# A nanobody at the surface of a cupin protein

The target was a cupin domain-containing protein from Gammaproteobacteria.

Target sequence: MKASIAGVVASLPEIWRSRVLGTVGNANIKVIKMGGEGIPPEVHDDFDELLLVLDGELPLVVEGEQFTLKAGEYYFVPKGAWHSVPARSFGVLLLVDVGQGKPAAP

Starting nanobody, numbered sequentially rather than by an antibody scheme: QLQLVESGGGLVQAGGSLRLSCTASGSFDTMGWFRQGPGKEREFVASISSSGRSTYYVDSVKGRFTISRDNAKNTLYLQMNSLKSEDTAVYYCAASEGSFDGGYAHWGKGTRVTVSS

The predicted pose of the binder on its target:
């Protein structure tokens, strides 16, 4: 299936609300618009997360280390690592994570 | 329809303690507490991993606040000790669905904490 990321992003209703582009095995391939105040600290016990900047800039803090990803740059956030996005992000972020990351078991 | 409901807010003297609770209608990944003081932007306070084993606090509350969760009851807690007037705020429970969004997508309506000097 051929599709345009720009077309998908144009249809996103809000910043920081992802759209699943597709899946590869257990991995979700997602796109999200960045912006605003960013993302407060969070952590995933059970999965790693790939962050890839398609356009713009992503300031990122991982376990206390702050740096900025620019278009074409990526970072693997290992499971168990606290991470956050400070204010002033912009552009488009591609995420790869696991669709079953929630603790939804009974 | 996922819901988060906070309780336990109230009026307390500086130096006192309060325990906030947040009941979730289902299971979530990272859960956390945020607060919004008078005339201020909402700010992050503390978060806890899905297993409950890993926590993160802003510096201003470290050593005074303790976040915990009871996954059997789908309940998040915030024990607030040594309260200061600057802790006065509406406190919000928030949760991430993990792999779907990069942030906290679910929010409660808040519980008010007033710390008198």
């Amino acid at each position: 299936m051929k599709a345009s990321i720009a077309g998908v992003v144009a249809s996103l209703p809000e910043i920081w609300r992802s759209r699943v582009l597709g899946t590869v095995g257990n991995a979700n391939i997602k796109v999200i618009k960045m912006g605003g105040e960013g993302i407060p600290p969070e952590v995933h016990d059970d999965f790693d997360e790939l962050l890839l900047v398609l356009d713009g800039e992503l300031p990122l803090v991982v376990e206390g280390e702050q740096f900025t990803l620019k278009a074409g740059e990526y970072y693997f956030v290992p499971k168990g690592a606290w991470h956050s996005v400070p204010a002033r992000s912009f552009g488009v972020l591609l995420l790869v994570d696991v669709g079953q990351g929630k603790p939804a078991a009974p | 329809q996922l819901q988060l409901v906070e309780s336990g807010g109230g009026l307390v003297q500086a130096g006192g303690s309060l325990r906030l609770s947040c009941t979730a209608s289902g299971s979530f990944d990272t859960m956390g507490w945020f607060r919004q003081g008078p005339g201020k932007e909402r700010e992050f306070v503390a978060s806890i991993s899905s297993s409950g084993r890993s926590t993160y606090y802003v510096d201003s509350v470290k050593g005074r606040f303790t976040i915990s969760r009871d996954n059997a009851k789908n309940t998040l807690y915030l024990q607030m000790n040594s309260l200061k007037s600057e802790d006065t705020a509406v406190y919000y429970c928030a949760a991430s669905e993990g792999s779907f969004d990069g942030g906290y997508a679910h929010w409660g309506k808040g519980t008010r904490v007033t710390v008198s000097s």

All structures and effects on binding were computed predictions, not measurements.

## Around target D45 and W82

Step 1 made the binder changes I48T and S51G. I48 had only grazed target W82, while S51 had hydrogen-bonded to target D45 through both backbone and side chain. With these changes, the binder was expected to bind about as tightly, and the starting sequence remained the working design. G51 kept its backbone bond, although binder S50 lost its own. The hydroxyl at position 51 therefore seemed dispensable.

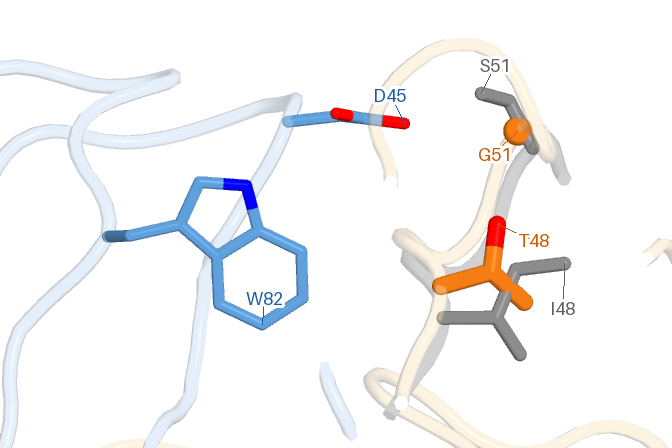
S51G and I48T beside target D45 and W82, with old side chains gray, new ones orange and target residues blue. Here and below, any dashes link polar atoms that lie close in one sampled model; the text goes by what most predictions agree on, which may be fewer bonds.

Step 2 changed the binder by S49Y and S96K. S49 had hydrogen-bonded to target D45, and S96 had brushed target E42. A large predicted impairment followed, and both changes were dropped. The variant could not be placed reliably on the target, so no contacts explained the result. Either larger side chain may have lacked room.

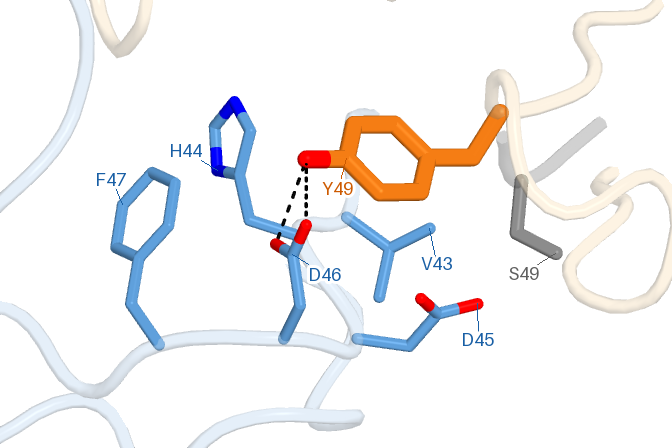
S49Y beside the target stretch from V43 to F47.

Step 3 paired S47F with T55V. Binder S47 had rested against target W82, which T55 scarcely reached. The variant showed a large predicted loss of affinity and was discarded. Binder F47 packed against target P41 and W82, V55 made no lasting contact, and binder S54 lost its hydrogen bond to W82. The added ring may have disturbed a close fit, though it was not tested alone.

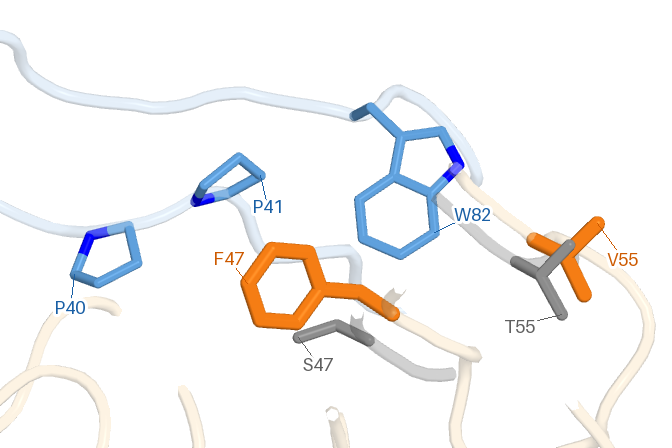
S47F and T55V with target P40, P41 and W82.

## The binder's CDR3 loop and its surroundings

Step 4 combined T55N, Y56R and D101N. Binder T55 had grazed target W82, Y56 had packed against target P41 and W82, and D101 had hydrogen-bonded to target S18. With this set, binding was expected to stay about the same, and the working design stood. R56 still met W82 and formed a salt bridge with target E63, while both asparagines made only glancing contacts. The new charge pair may have offset the lost bonds to S18.

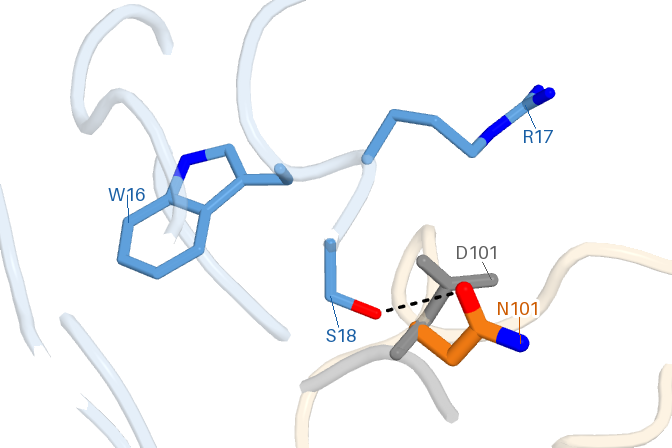
D101N beside target W16, R17 and S18.

Step 5 applied E97T to a binder glutamate that had lightly touched target K102. No net effect on binding was predicted, and the change was not adopted. T97 had no persistent partner, suggesting that the acid had contributed little.

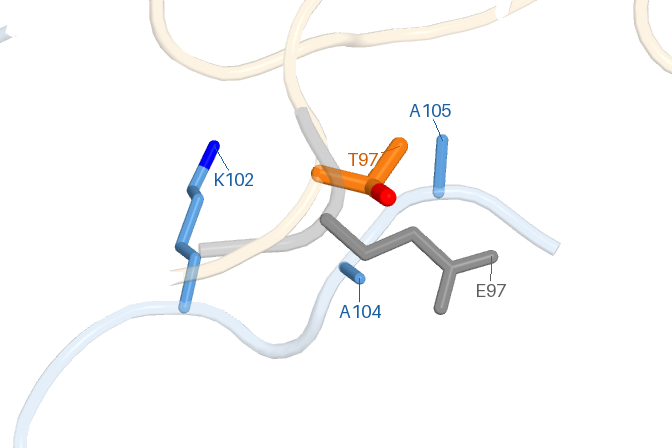
E97T with target K102, A104 and A105.

Step 6 introduced S51I and S99K. Binder S51 had hydrogen-bonded to target D45, and S99 had lain against target D97. Predicted affinity fell, and the pair was set aside. I51 kept the backbone bond and packed against D45, while K99 only skimmed target E42 and H44. The lysine had given up a contact without finding a salt bridge, a possible cause, although the bulk of isoleucine could also have mattered.

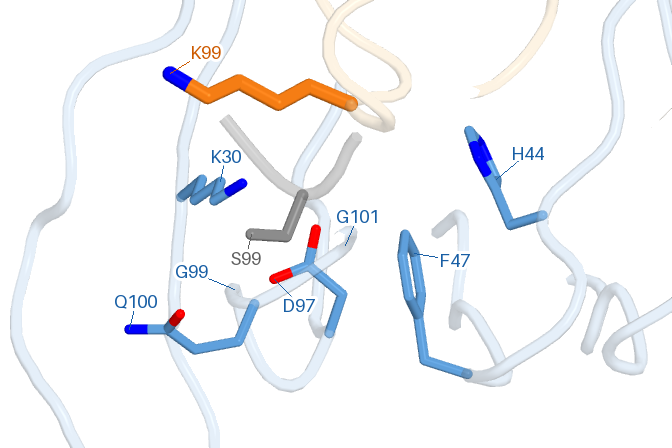
S99K among target residues including K30, H44, F47 and D97.

Step 7 brought together I48Y, S96R and S99H. Binder I48 and S96 had been marginal neighbours of target W82 and E42, respectively, and S99 had packed against target D97. With these changes, the binder was expected to bind less tightly, so none was kept. R96 formed a salt bridge with E42, but Y48 and H99 found little to hold. The binder shifted, losing hydrogen bonds from its D29 to target H44 and from its S50 backbone to target D45. Fitting three larger side chains apparently cost more than the salt bridge returned.

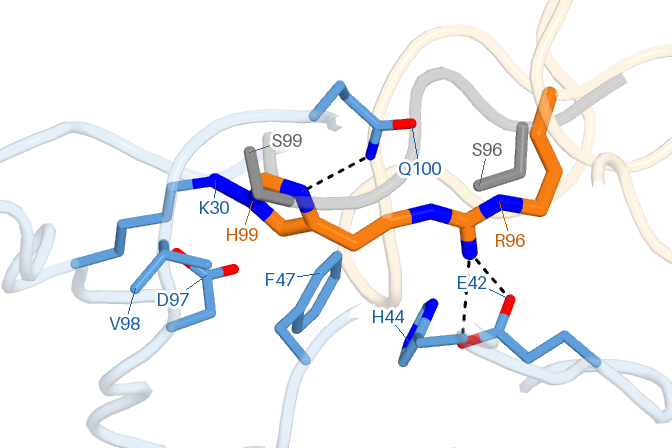
S99H and S96R near target E42, H44, D97 and Q100.

Step 8 changed the binder by F100N, replacing a phenylalanine with no stable target contact. The predicted result was stronger binding, and this became the working design. The backbone of N100 hydrogen-bonded to target S18, while binder D101 gave up its bonds to that residue. A smaller, polar residue probably let the loop settle more comfortably against this polar patch.

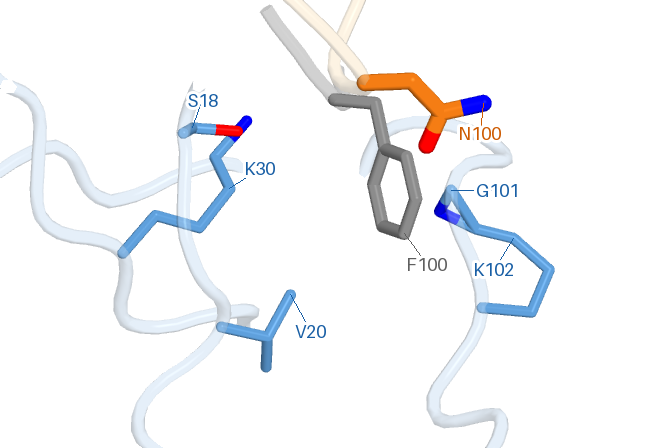
F100N with target S18, V20 and K30 among the residues drawn.

Step 9 tried S96Y, S99E and N100Y. In the new working design, S96 had hydrogen-bonded to target E42, and N100 to target S18. Binder S99 had made a backbone bond to target K30 and packed against target F47 and G99. The variant suffered a large loss of predicted affinity and was dropped. In a shifted pose, Y96 lay against target E42 and H44, and Y100 against target R17. E99 formed a salt bridge with R17 and took over the backbone bond to S18. These contacts seemed a poor exchange for the arrangement that smaller residues had allowed.

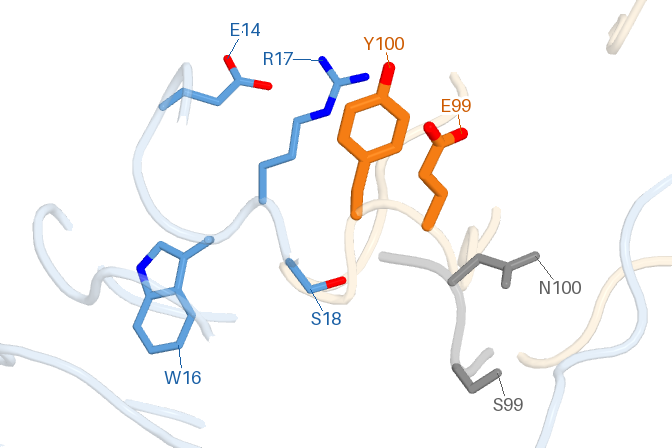
S99E and N100Y near target E14, W16, R17 and S18, with the old binder laid onto the new pose.

## The binder's CDR1 and neighbouring loops

Step 10 combined T30N and D101R. Binder T30 had packed against target E42 and W82 and hydrogen-bonded to the backbone of target V43. D101 had by then only brushed target W16 and S18. With this pair, the binder was expected to bind more tightly, and both changes were carried forward. N30 preserved the bond to V43, while R101 formed a salt bridge with target E14 and lay against target R17 despite their like charges. Binder N100 also gained a backbone-to-backbone bond with S18. Arginine's reach to E14 was a plausible reason, but neither change was isolated.

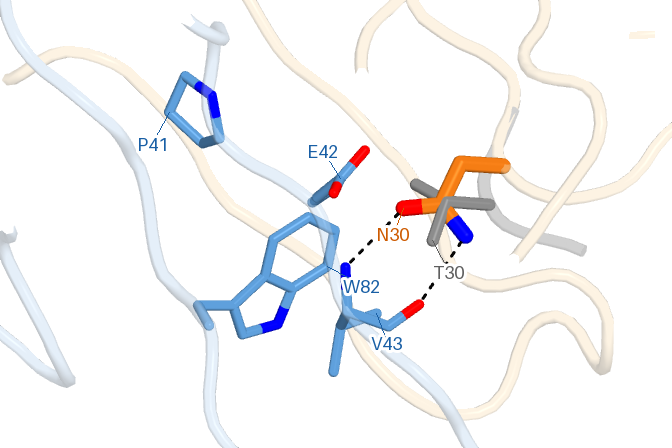
T30N with target P41, E42, V43 and W82.

Step 11 altered the binder by N30V and S50W. N30 had packed against target E42 and V43 and bonded to the V43 backbone, while S50 had held target D45 through backbone and side chain. A severe impairment was predicted, and neither change was retained. V30 packed against target V43 and W82, and W50 against target K102. Both positions had lost their hydrogen bonds, for which hydrophobic contact probably could not compensate.

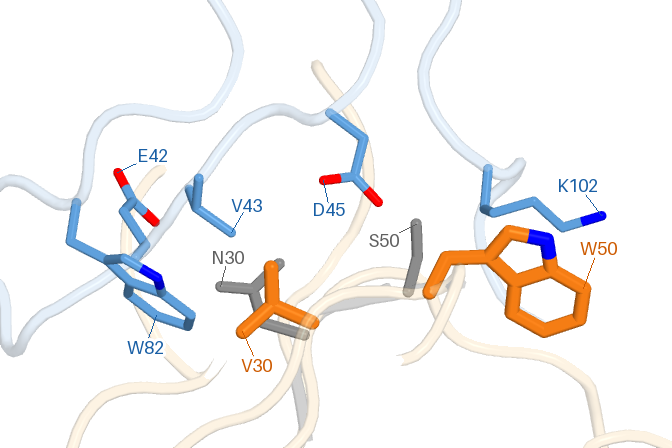
N30V and S50W with target E42, V43, D45, W82 and K102.

Step 12 made the changes F28A, E97T and G102I. Binder F28 had lacked a regular partner, E97 had grazed target R17 and Q100, and G102 had shared a backbone-to-backbone hydrogen bond with target W16. The variant gained predicted affinity and became the working design. I102 kept that bond and packed against target W16, I32 and I39, although binder S99 lost its bonds to target K30. A28 and T97 made no lasting contacts. Covering a hydrophobic patch that glycine could not reach was the likeliest benefit, since E97T alone had been neutral earlier, but a contribution from F28A remained possible.

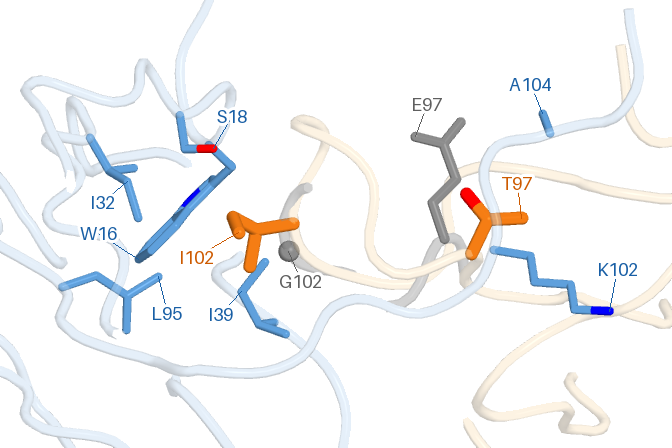
G102I and E97T with target residues including W16, I32, I39, L95 and K102.

Step 13 tested N30M alone. The binder's asparagine had packed against target E42 and hydrogen-bonded to the backbone of target V43. With methionine, the binder was expected to bind less tightly, so N30 stayed. M30 touched target E42, V43 and W82, but its side chain could not donate a hydrogen bond. As with valine, this suggested that the bond mattered more than extra packing.

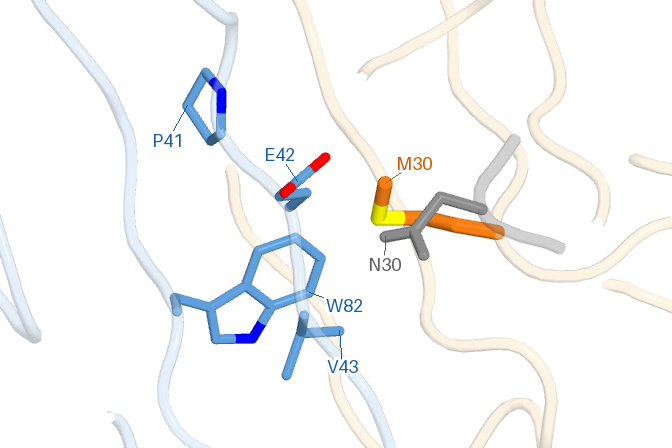
N30M beside target P41, E42, V43 and W82.

Step 14 changed the binder by N30T, S50G and N100E. N30 had bonded to target V43 and S50 to target D45, while N100 had rested on target R17 and bonded through its backbone to target S18. Weaker predicted binding followed, and the set was rejected. T30 kept the V43 bond, and E100 kept the S18 bonds while adding a salt bridge with R17. However, G50 retained only its backbone bond, and binder D29 now sat close to the like-charged D45. The missing hydroxyl and this repulsion may have outweighed the new charge pair.

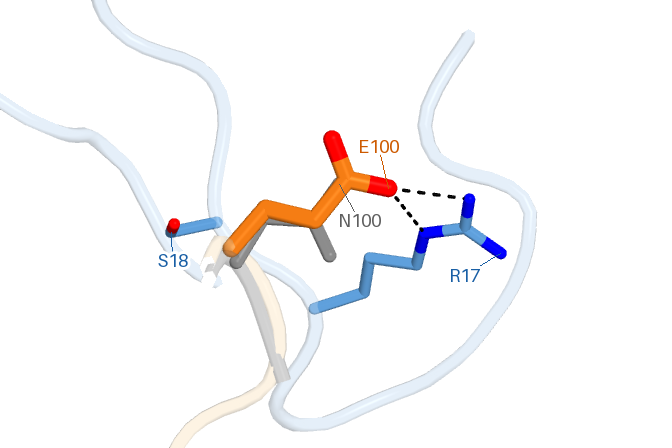
N100E beside target R17 and S18.

Step 15 introduced S27E at a binder position without a consistent target contact. Predicted affinity was about level, and the working design kept its serine. E27 found no steady partner either, so the position probably lay outside the effective interface.

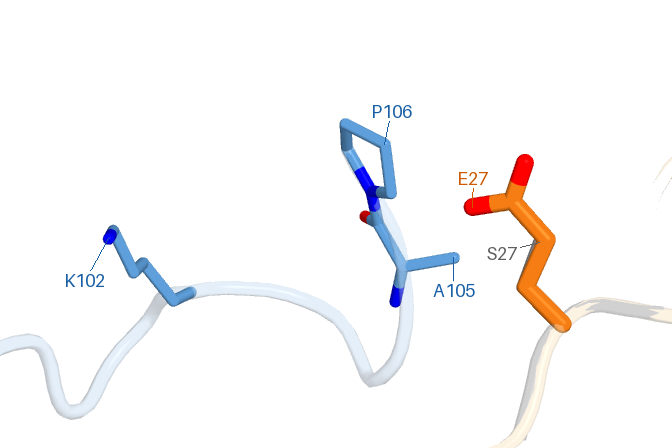
S27E with target K102, A105 and P106.

## The target loop from P41 to D45

Step 16 applied S49K to a binder serine that had hydrogen-bonded to target D45. With lysine there, the binder was expected to bind far less tightly, and the change was discarded. K49 bonded to the backbone of target V43 and packed against V43 and D45, but formed no salt bridge. Binder S50 lost both its bonds to D45, and S51 lost its backbone bond. Despite its complementary charge, the long side chain appeared to pry apart the serine network, consistent with the earlier result involving tyrosine here.

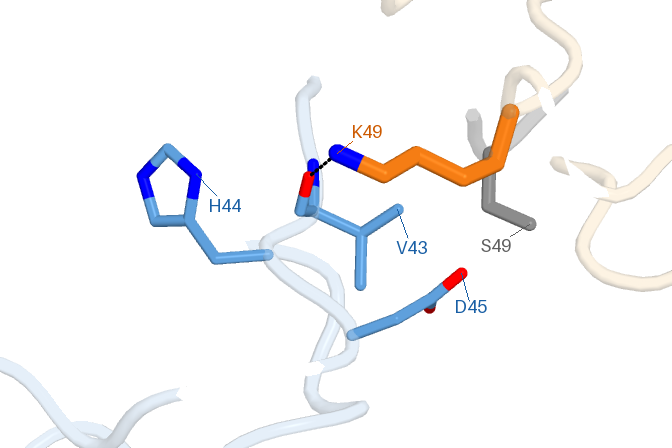
S49K beside target V43, H44 and D45.

Step 17 changed the binder by Y56F, at a tyrosine that had packed against target P41 and W82. No net effect on binding was predicted, and Y56 stayed. F56 made the same contacts, implying that the hydroxyl added little to what the ring provided.

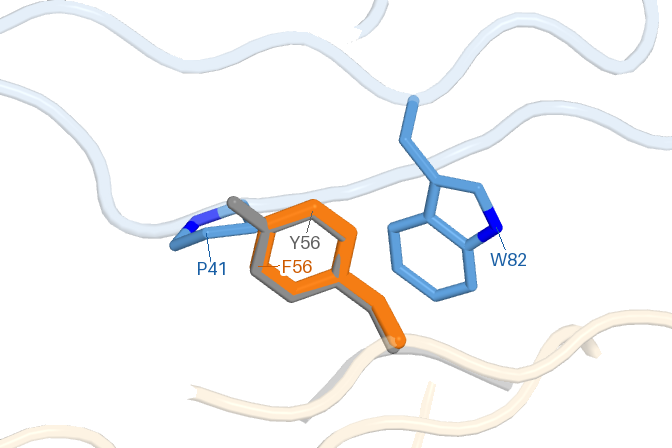
Y56F with target P41 and W82.

## The interface as a whole

The best design was the one reached in step 12, carrying F28A, T30N, E97T, F100N, D101R and G102I. It was predicted to bind far better than the starting nanobody, and its interface was modelled with confidence.

Final sequence: QLQLVESGGGLVQAGGSLRLSCTASGSADNMGWFRQGPGKEREFVASISSSGRSTYYVDSVKGRFTISRDNAKNTLYLQMNSLKSEDTAVYYCAASTGSNRIGYAHWGKGTRVTVSS

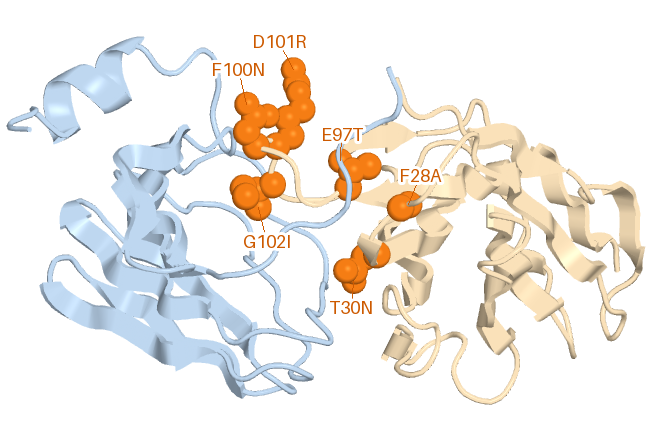
The final complex, with the target pale blue, the binder pale orange and side chains that differ from the start as orange spheres.

The predictions favored small hydrogen-bonding residues around target D45, especially serines at binder positions 49 and 50, while position 51 tolerated glycine. At binder position 30, they favored a compact donor such as asparagine for the backbone of target V43. Around target P40, P41 and W82, packing came from binder aromatics F34, F44, Y56 and Y104 and the small S47 and S54. Phenylalanine served about as well at 56, while positions 34, 44, 54 and 104 were never varied.

In CDR3, the favored combination was asparagine at 100 with its backbone bonded to target S18, arginine at 101 reaching target E14, and hydrophobic isoleucine at 102 against target W16, I32 and I39. Of these, only the asparagine was introduced alone.

The predictions disfavored long side chains at binder position 49 and nonpolar ones at 30, along with combinations that put bulk at 47, 50, 96 or 99. An added salt bridge did not rescue predicted binding when the binder shifted or its hydrogen bonds to target D45 were eroded.